The starting design was a helical minibinder of 66 residues, set against a response regulator from Cytophagales.

Target sequence: MARRYRIIITDDDDDDRLLFKSVFDSSGMDCDVSFAGDGVELLDFLENARHLPALIFLDLNMPRMDGFATLDELRSNPAFRSIPVIIFTTSSLPEHITRCYQLGANSYLIKPSGYQQLTTLIHQIRTFWFDTARLPSRT

Starting binder sequence: SPMEKYFNPANLKSAKELKKKFAELEDDDEKRQQAIGLFFAVGLLALQGNEPMVEKMLKKLEEVLS

Structure prediction before any mutation:
Amino acid sequence: MARRYRIIITDDDDDDRLLFKSVFDSSGMDCDVSFAGDGVELLDFLENARHLPALIFLDLNMPRMDGFATLDELRSNPAFRSIPVIIFTTSSLPEHITRCYQLGANSYLIKPSGYQQLTTLIHQIRTFWFDTARLPSRT
Amino acid sequence: SPMEKYFNPANLKSAKELKKKFAELEDDDEKRQQAIGLFFAVGLLALQGNEPMVEKMLKKLEEVLS
């Protein structure tokens, strides 16, 4: 049985959420994709989750709790501080990029070009790791 | 491609070692989830040519897989 990888996409824009889902749904990876509309909703999801996600995509510009505050909160909490976080936002401002890395972001993607980068990445991860690693004990 | 440098087991001894250790986490869901997330981060950094951050994230990945 294929393992499911839990992905949370934190973004308040419905069109972006559809594009994300399309990327992962077409990927051939068995991913469980969940959505949060802002940082408050994300943290509530994590506090009630039975299992932590593999990865969080985090937009910077969100209502109630923006991506900077959300990232800071994630890294300040021992229960969540090790979850990989990729910032995925429209901002290309160098000070935003630097601030996110200082706050503990693992990577920074810029919309919309980041969707193609992500699609390319998923195909290569699948090619190198999943299709050939499926039977390591029999080789 | 920049991804082949870090993730193609046929081309690099370190990629082969990471793939082997990842497969050994078959029953450790938490570490497998963390490792997959870090693979995404490393791959994106590599595509962007951010070699200092690639090295930093590879160290984190090795810690998870150790």

The binder's third helix formed most of the interface. Its F40 sat among target F24, M29, L55, L121, I122 and I125, with binder L44 on an adjoining hydrophobic patch. On either side, binder Q33 and Q48 hydrogen-bonded to the target's backbone, while the second helix lay against target W129. All structures and binding changes described here are computational predictions, not experimental observations.

## Design 1: K19R and M53A

Binder K19 hydrogen-bonded to the backbone of target F128 and touched W129 and A133; binder M53 rested on target Y101. Substituting both was predicted to weaken binding, so the start remained the working design. The arginine reached target W129 and R134 without the hydrogen bond, and the alanine fell short of Y101. Either loss could have mattered.

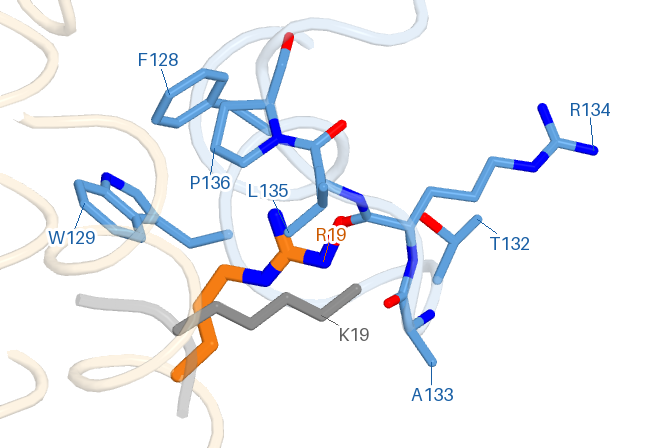
Binder K19R near target F128, W129 and R134, with the old side chain gray, the new one orange and target residues blue. These views use one predicted model apiece and draw its polar contacts as dashes; a bond that most other predictions lack is treated as absent in the text.

## Design 2: M3F and D29E

Binder M3 touched target L121 and Q124, and binder D29 formed a salt bridge with target R6. Predicted affinity was essentially unchanged, and neither substitution was kept. Glutamate preserved the salt bridge, while phenylalanine added target I125 and F128. Contacts lost at binder A41 and L44 may have offset that gain.

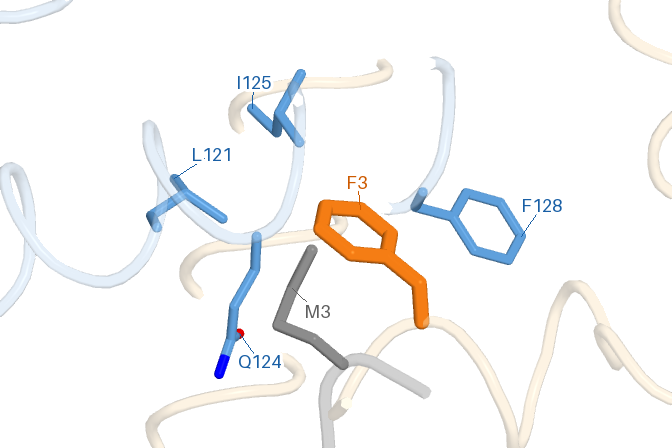
Binder M3F beside target L121, Q124, I125 and F128.

## Design 3: F7V and Q48W

Binder F7 lay against target W129 and hydrogen-bonded to it through its own backbone. Binder Q48 bonded to target Q117 and the Y108 backbone. The pair was computed to be highly unfavorable. Valine made no lasting contact, and tryptophan met target L109 and L121, so the new hydrophobic contacts apparently could not repay the losses.

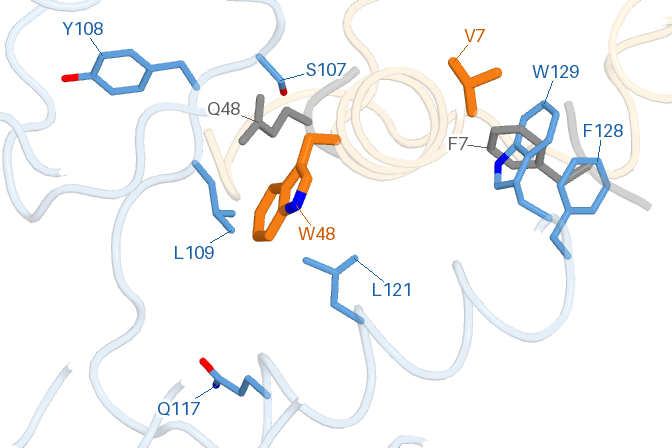
Binder Q48W and F7V with target Y108, L109, Q117, L121 and W129.

## Design 4: A41H and L45Q

Binder A41 and L45 sat against target N106 and S107, respectively. With both replaced, predicted affinity was much lower. Both new side chains hydrogen-bonded to that stretch, but binder L38 lost target P84 and binder K19 lost its hydrogen bond. New polar bonds must pay for displaced water, and these may also have disturbed the fit.

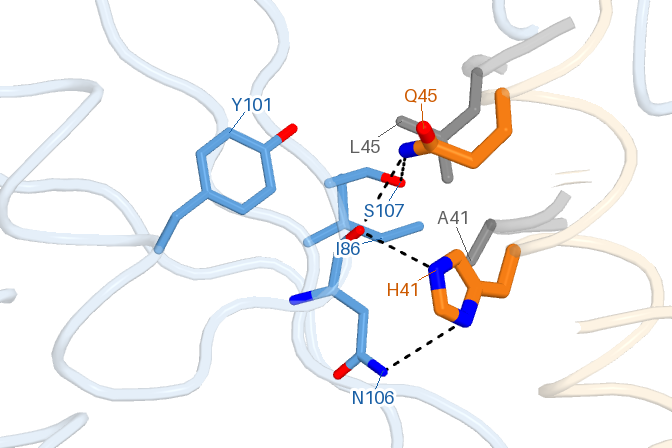
Binder A41H and L45Q around target N106 and S107.

## Design 5: Q34D and F39G

Binder Q34 only grazed target S82 and P84, whereas binder F39 leaned on target W129. These substitutions were predicted to weaken binding sharply. Aspartate stayed peripheral, and glycine hardly reached the target. Removing the ring probably cost hydrophobic contact, and both new residues tend to destabilize helices.

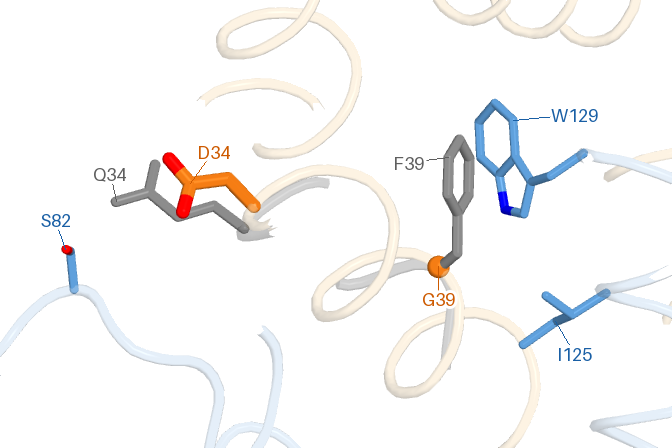
Binder Q34D and F39G with target S82, I125 and W129.

## Design 6: Q34K and L45V

This design changed the peripheral binder Q34 along with L45, the partner of target S107. Predicted affinity fell a long way. Lysine only skimmed target S82, valine scarcely reached N106 and S107, and the binder shifted. Valine's short, branched side chain may have supported the helix poorly, though its effect was not isolated.

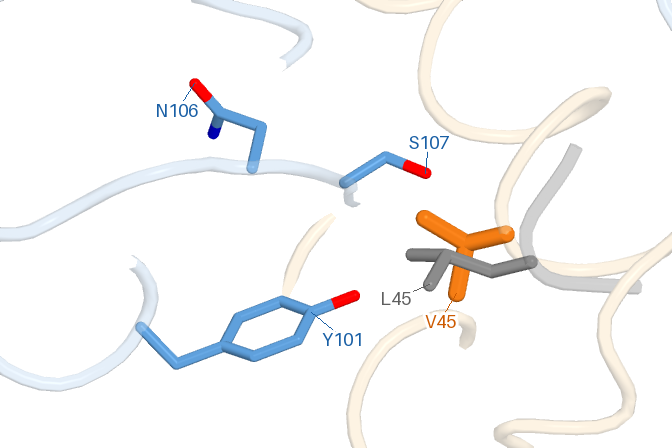
Binder L45V near target Y101, N106 and S107.

## Design 7: A41R and G43R

Arginines replaced binder A41, next to target N106, and binder G43, at the edge of target L121. The computed effect was strongly unfavorable. The binder could not be placed reliably, leaving no contacts to interpret. Two long, charged side chains plausibly did not fit where such small residues had been.

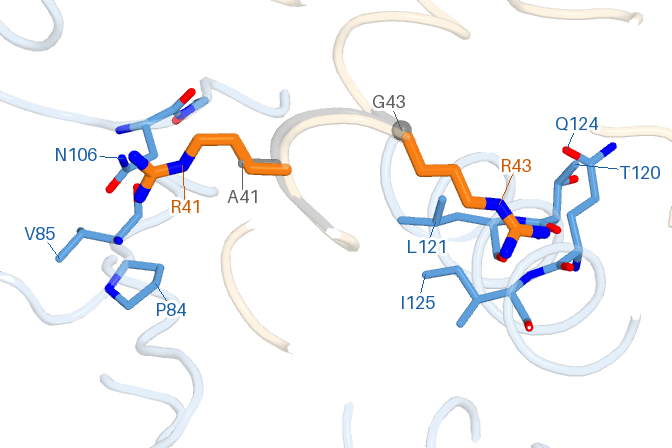
Binder G43R and A41R laid onto the working design's pose, near target N106, S107, L121 and I125.

## Design 8: E4D and A41G

Binder E4 had no persistent target contact, while binder A41 met target N106. Shortening both was predicted to weaken binding greatly. Aspartate remained unengaged, glycine only brushed target S107, and binder K19 and F39 lost target W129. Alanine's methyl group may have both seated and stiffened the helix.

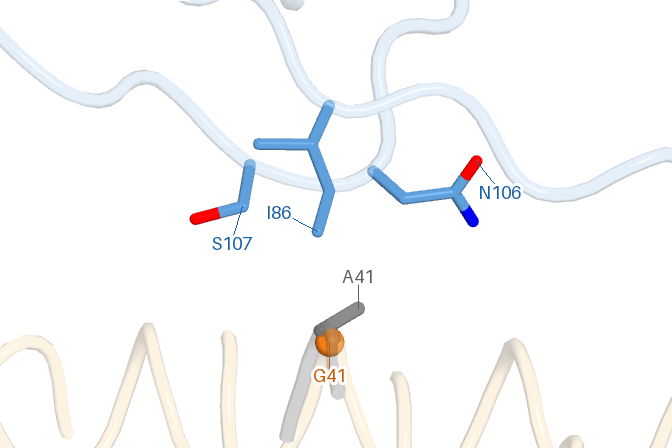
Binder A41G beside target I86, N106 and S107.

## Design 9: Q33Y and A41W

Binder Q33 hydrogen-bonded to the backbone of target R4 and R6, and binder A41 adjoined target N106. Aromatic residues at both positions gave a far lower predicted affinity. No dependable binding arrangement emerged, so crowding and the loss of glutamine's bonds were only possible explanations.

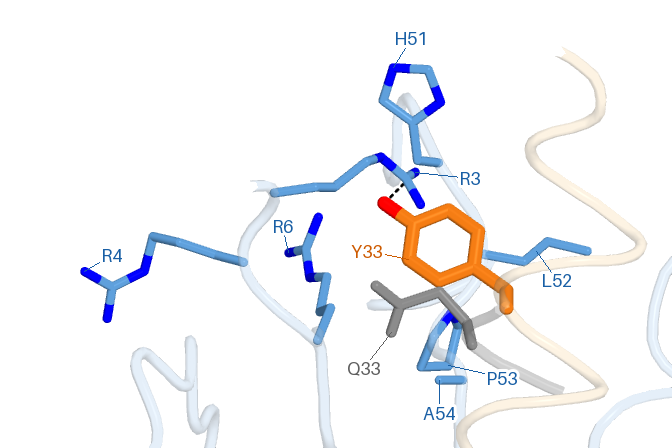
Binder Q33Y near target R4, R6 and A54.

## Design 10: R32L and G37W

Binder R32 hydrogen-bonded to target Y5 but lay near the similarly charged R3. Binder G37 lightly touched target A54, L55 and P84. This combination was computed to be very unfavorable. The binder's placement became uncertain; tryptophan's bulk may have outweighed any relief from charge repulsion.

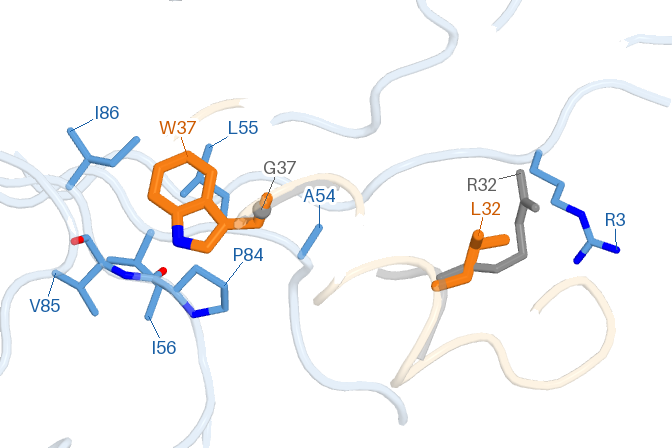
Binder G37W and R32L laid onto the working design's pose, near target R3, A54, L55 and P84.

## Design 11: E4V and A41H

The unengaged binder E4 changed together with A41, the neighbor of target N106. Predicted affinity dropped steeply. Valine found no partner, and histidine bonded to the target N106 backbone, while binder L45 lost target S107. With the earlier variants, this suggested that binder position 41 suited alanine's size, although it never changed alone.

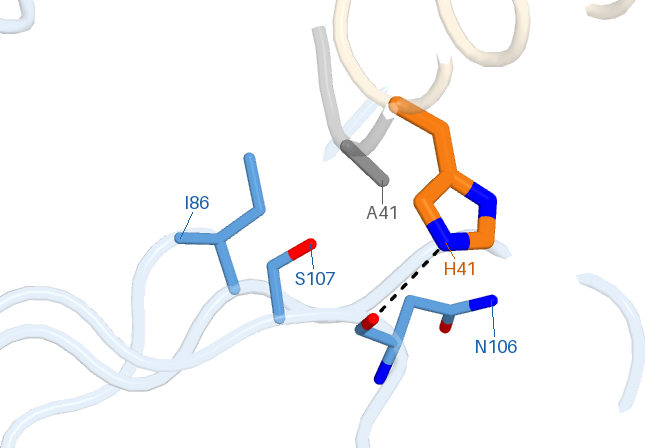
Binder A41H with target I86, N106 and S107.

## Design 12: K19M and F39M

Binder K19 and F39 both touched target W129, and the lysine also bonded to the target F128 backbone. Two methionines were predicted to strengthen binding greatly, and this became the working design.

Binder M19 gave up the hydrogen bond but lay against target F128 and W129. Binder M39 contacted target W129 and F130, and its backbone hydrogen-bonded to W129. Binder S1, M3 and L12 also gathered around target F128. Flexible, nonpolar side chains probably fitted this aromatic patch more closely, though neither substitution could be credited separately.

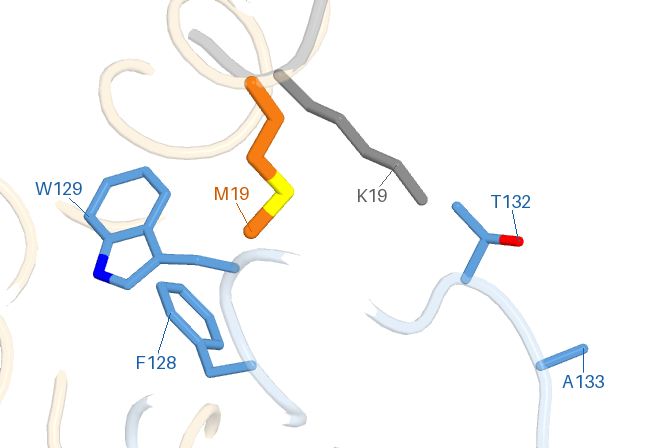
Binder K19M beside target F128, W129, T132 and A133.

## Design 13: D29T and F40A

In the new working design, binder D29 paired with target R6, and binder F40 nestled among target F24, M29, L55, I122 and I125. Replacing them was computed to be highly unfavorable. Threonine lost the salt bridge, alanine only grazed target L55 and L121, and the binder moved. Emptying the hydrophobic pocket was a likely cost, alongside the missing charge pair.

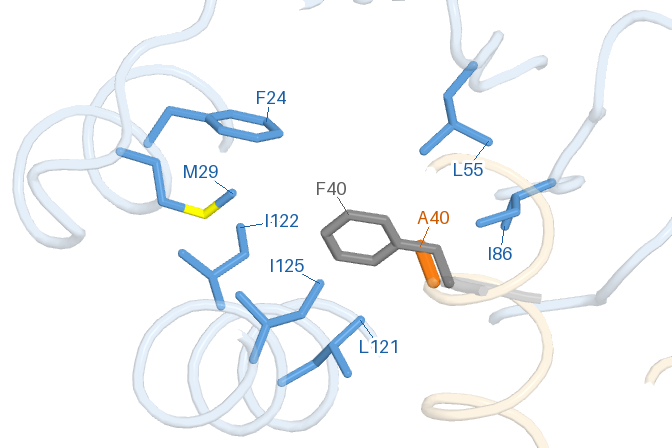
Binder F40A among target F24, M29, L55, I122 and I125.

## Design 14: M39W and L44T

Binder M39 engaged target W129 and F130, while binder L44 covered target I86, L109, L121 and I125. Predicted affinity was lower than the working design's. Tryptophan instead hydrogen-bonded to target T132, and threonine bonded to target S107 but lost I86 and L121. The polar gains seemed a poor exchange for hydrophobic coverage.

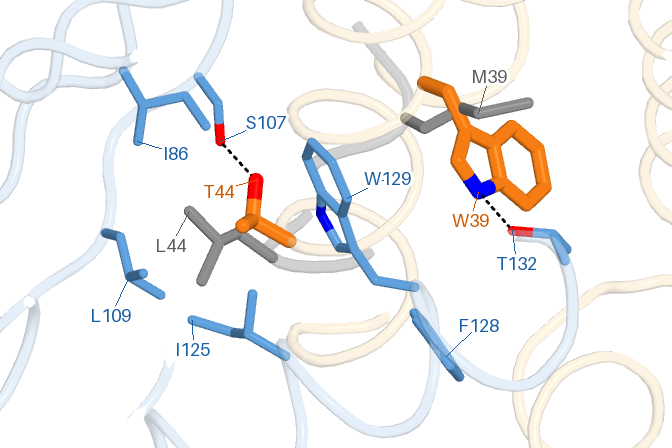
Binder L44T and M39W with target I86, S107, L109, W129 and T132.

## Design 15: G43M and M53Y

Binder G43 made only glancing contact with target I125 and W129, and binder M53 touched target Y101. The substitutions were predicted to weaken binding. Methionine reached target I125, F128 and W129, and tyrosine retained Y101. These contacts did not explain the result, although losses at binder M3 and L47 hinted at crowding.

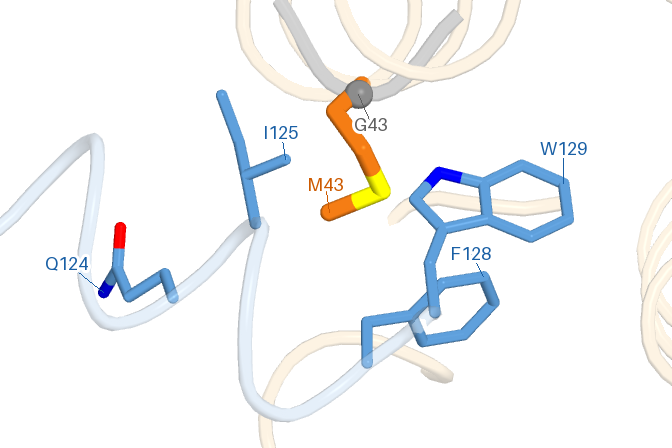
Binder G43M near target Q124, I125, F128 and W129.

## Design 16: I36A and M57N

Binder I36 touched target Y5, A54 and F130, and binder M57 rested against target N106. Predicted affinity was higher, and both substitutions were kept. Alanine retained only target Y5, while asparagine hydrogen-bonded to N106. Binder F22, D29 and L47 gained contacts with target Y5, R3 and Q124, respectively. The smaller residue may have let its neighbors settle, or the amide may have better matched its polar partner.

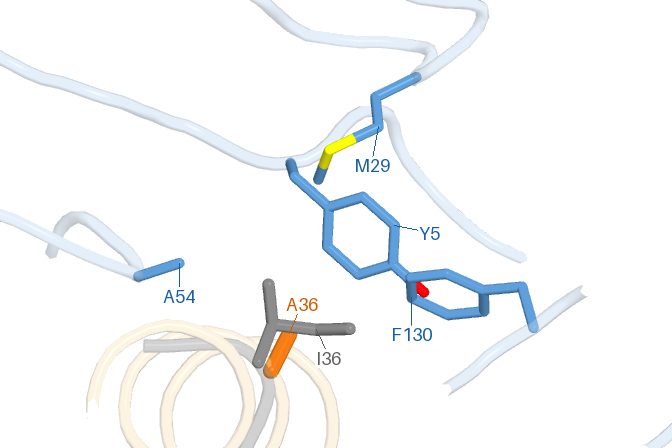
Binder I36A beside target Y5, M29, A54 and F130.

## The final design and the target's preferences

Design 16 was the best overall, carrying K19M, F39M, I36A and M57N, with a much higher predicted affinity than the start.

Final binder sequence: SPMEKYFNPANLKSAKELMKKFAELEDDDEKRQQAAGLMFAVGLLALQGNEPMVEKNLKKLEEVLS

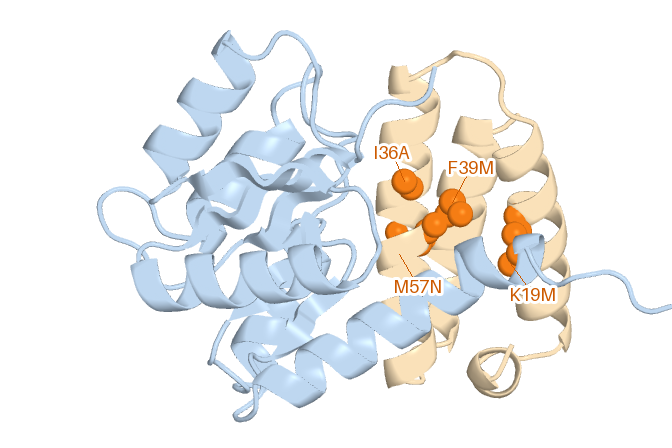
The final complex, with the target pale blue, the binder pale orange and side chains differing from the start as orange spheres.

The predictions favored a hydrophobic center: a large ring at binder position 40 in the pocket lined by target F24, L55 and I122, and leucine at binder position 44 over target I86 and L109. Against target F128 and W129, they favored flexible methionines at binder positions 19 and 39. Around this center, the best design kept binder Q33 and Q48 for backbone hydrogen bonds, an acidic residue at 29 for target R6, and binder L45 against target S107. It also paired the small binder A36 with N57, whose amide met target N106.

Because substitutions came in pairs, each positional preference remained an inference. The predictions favored keeping alanine at binder position 41 and glycine at 37 and 43. They argued against adding bulk at those sites, stripping side chains from binder positions 39 to 41, or accepting a new hydrogen bond at the expense of the surrounding fit.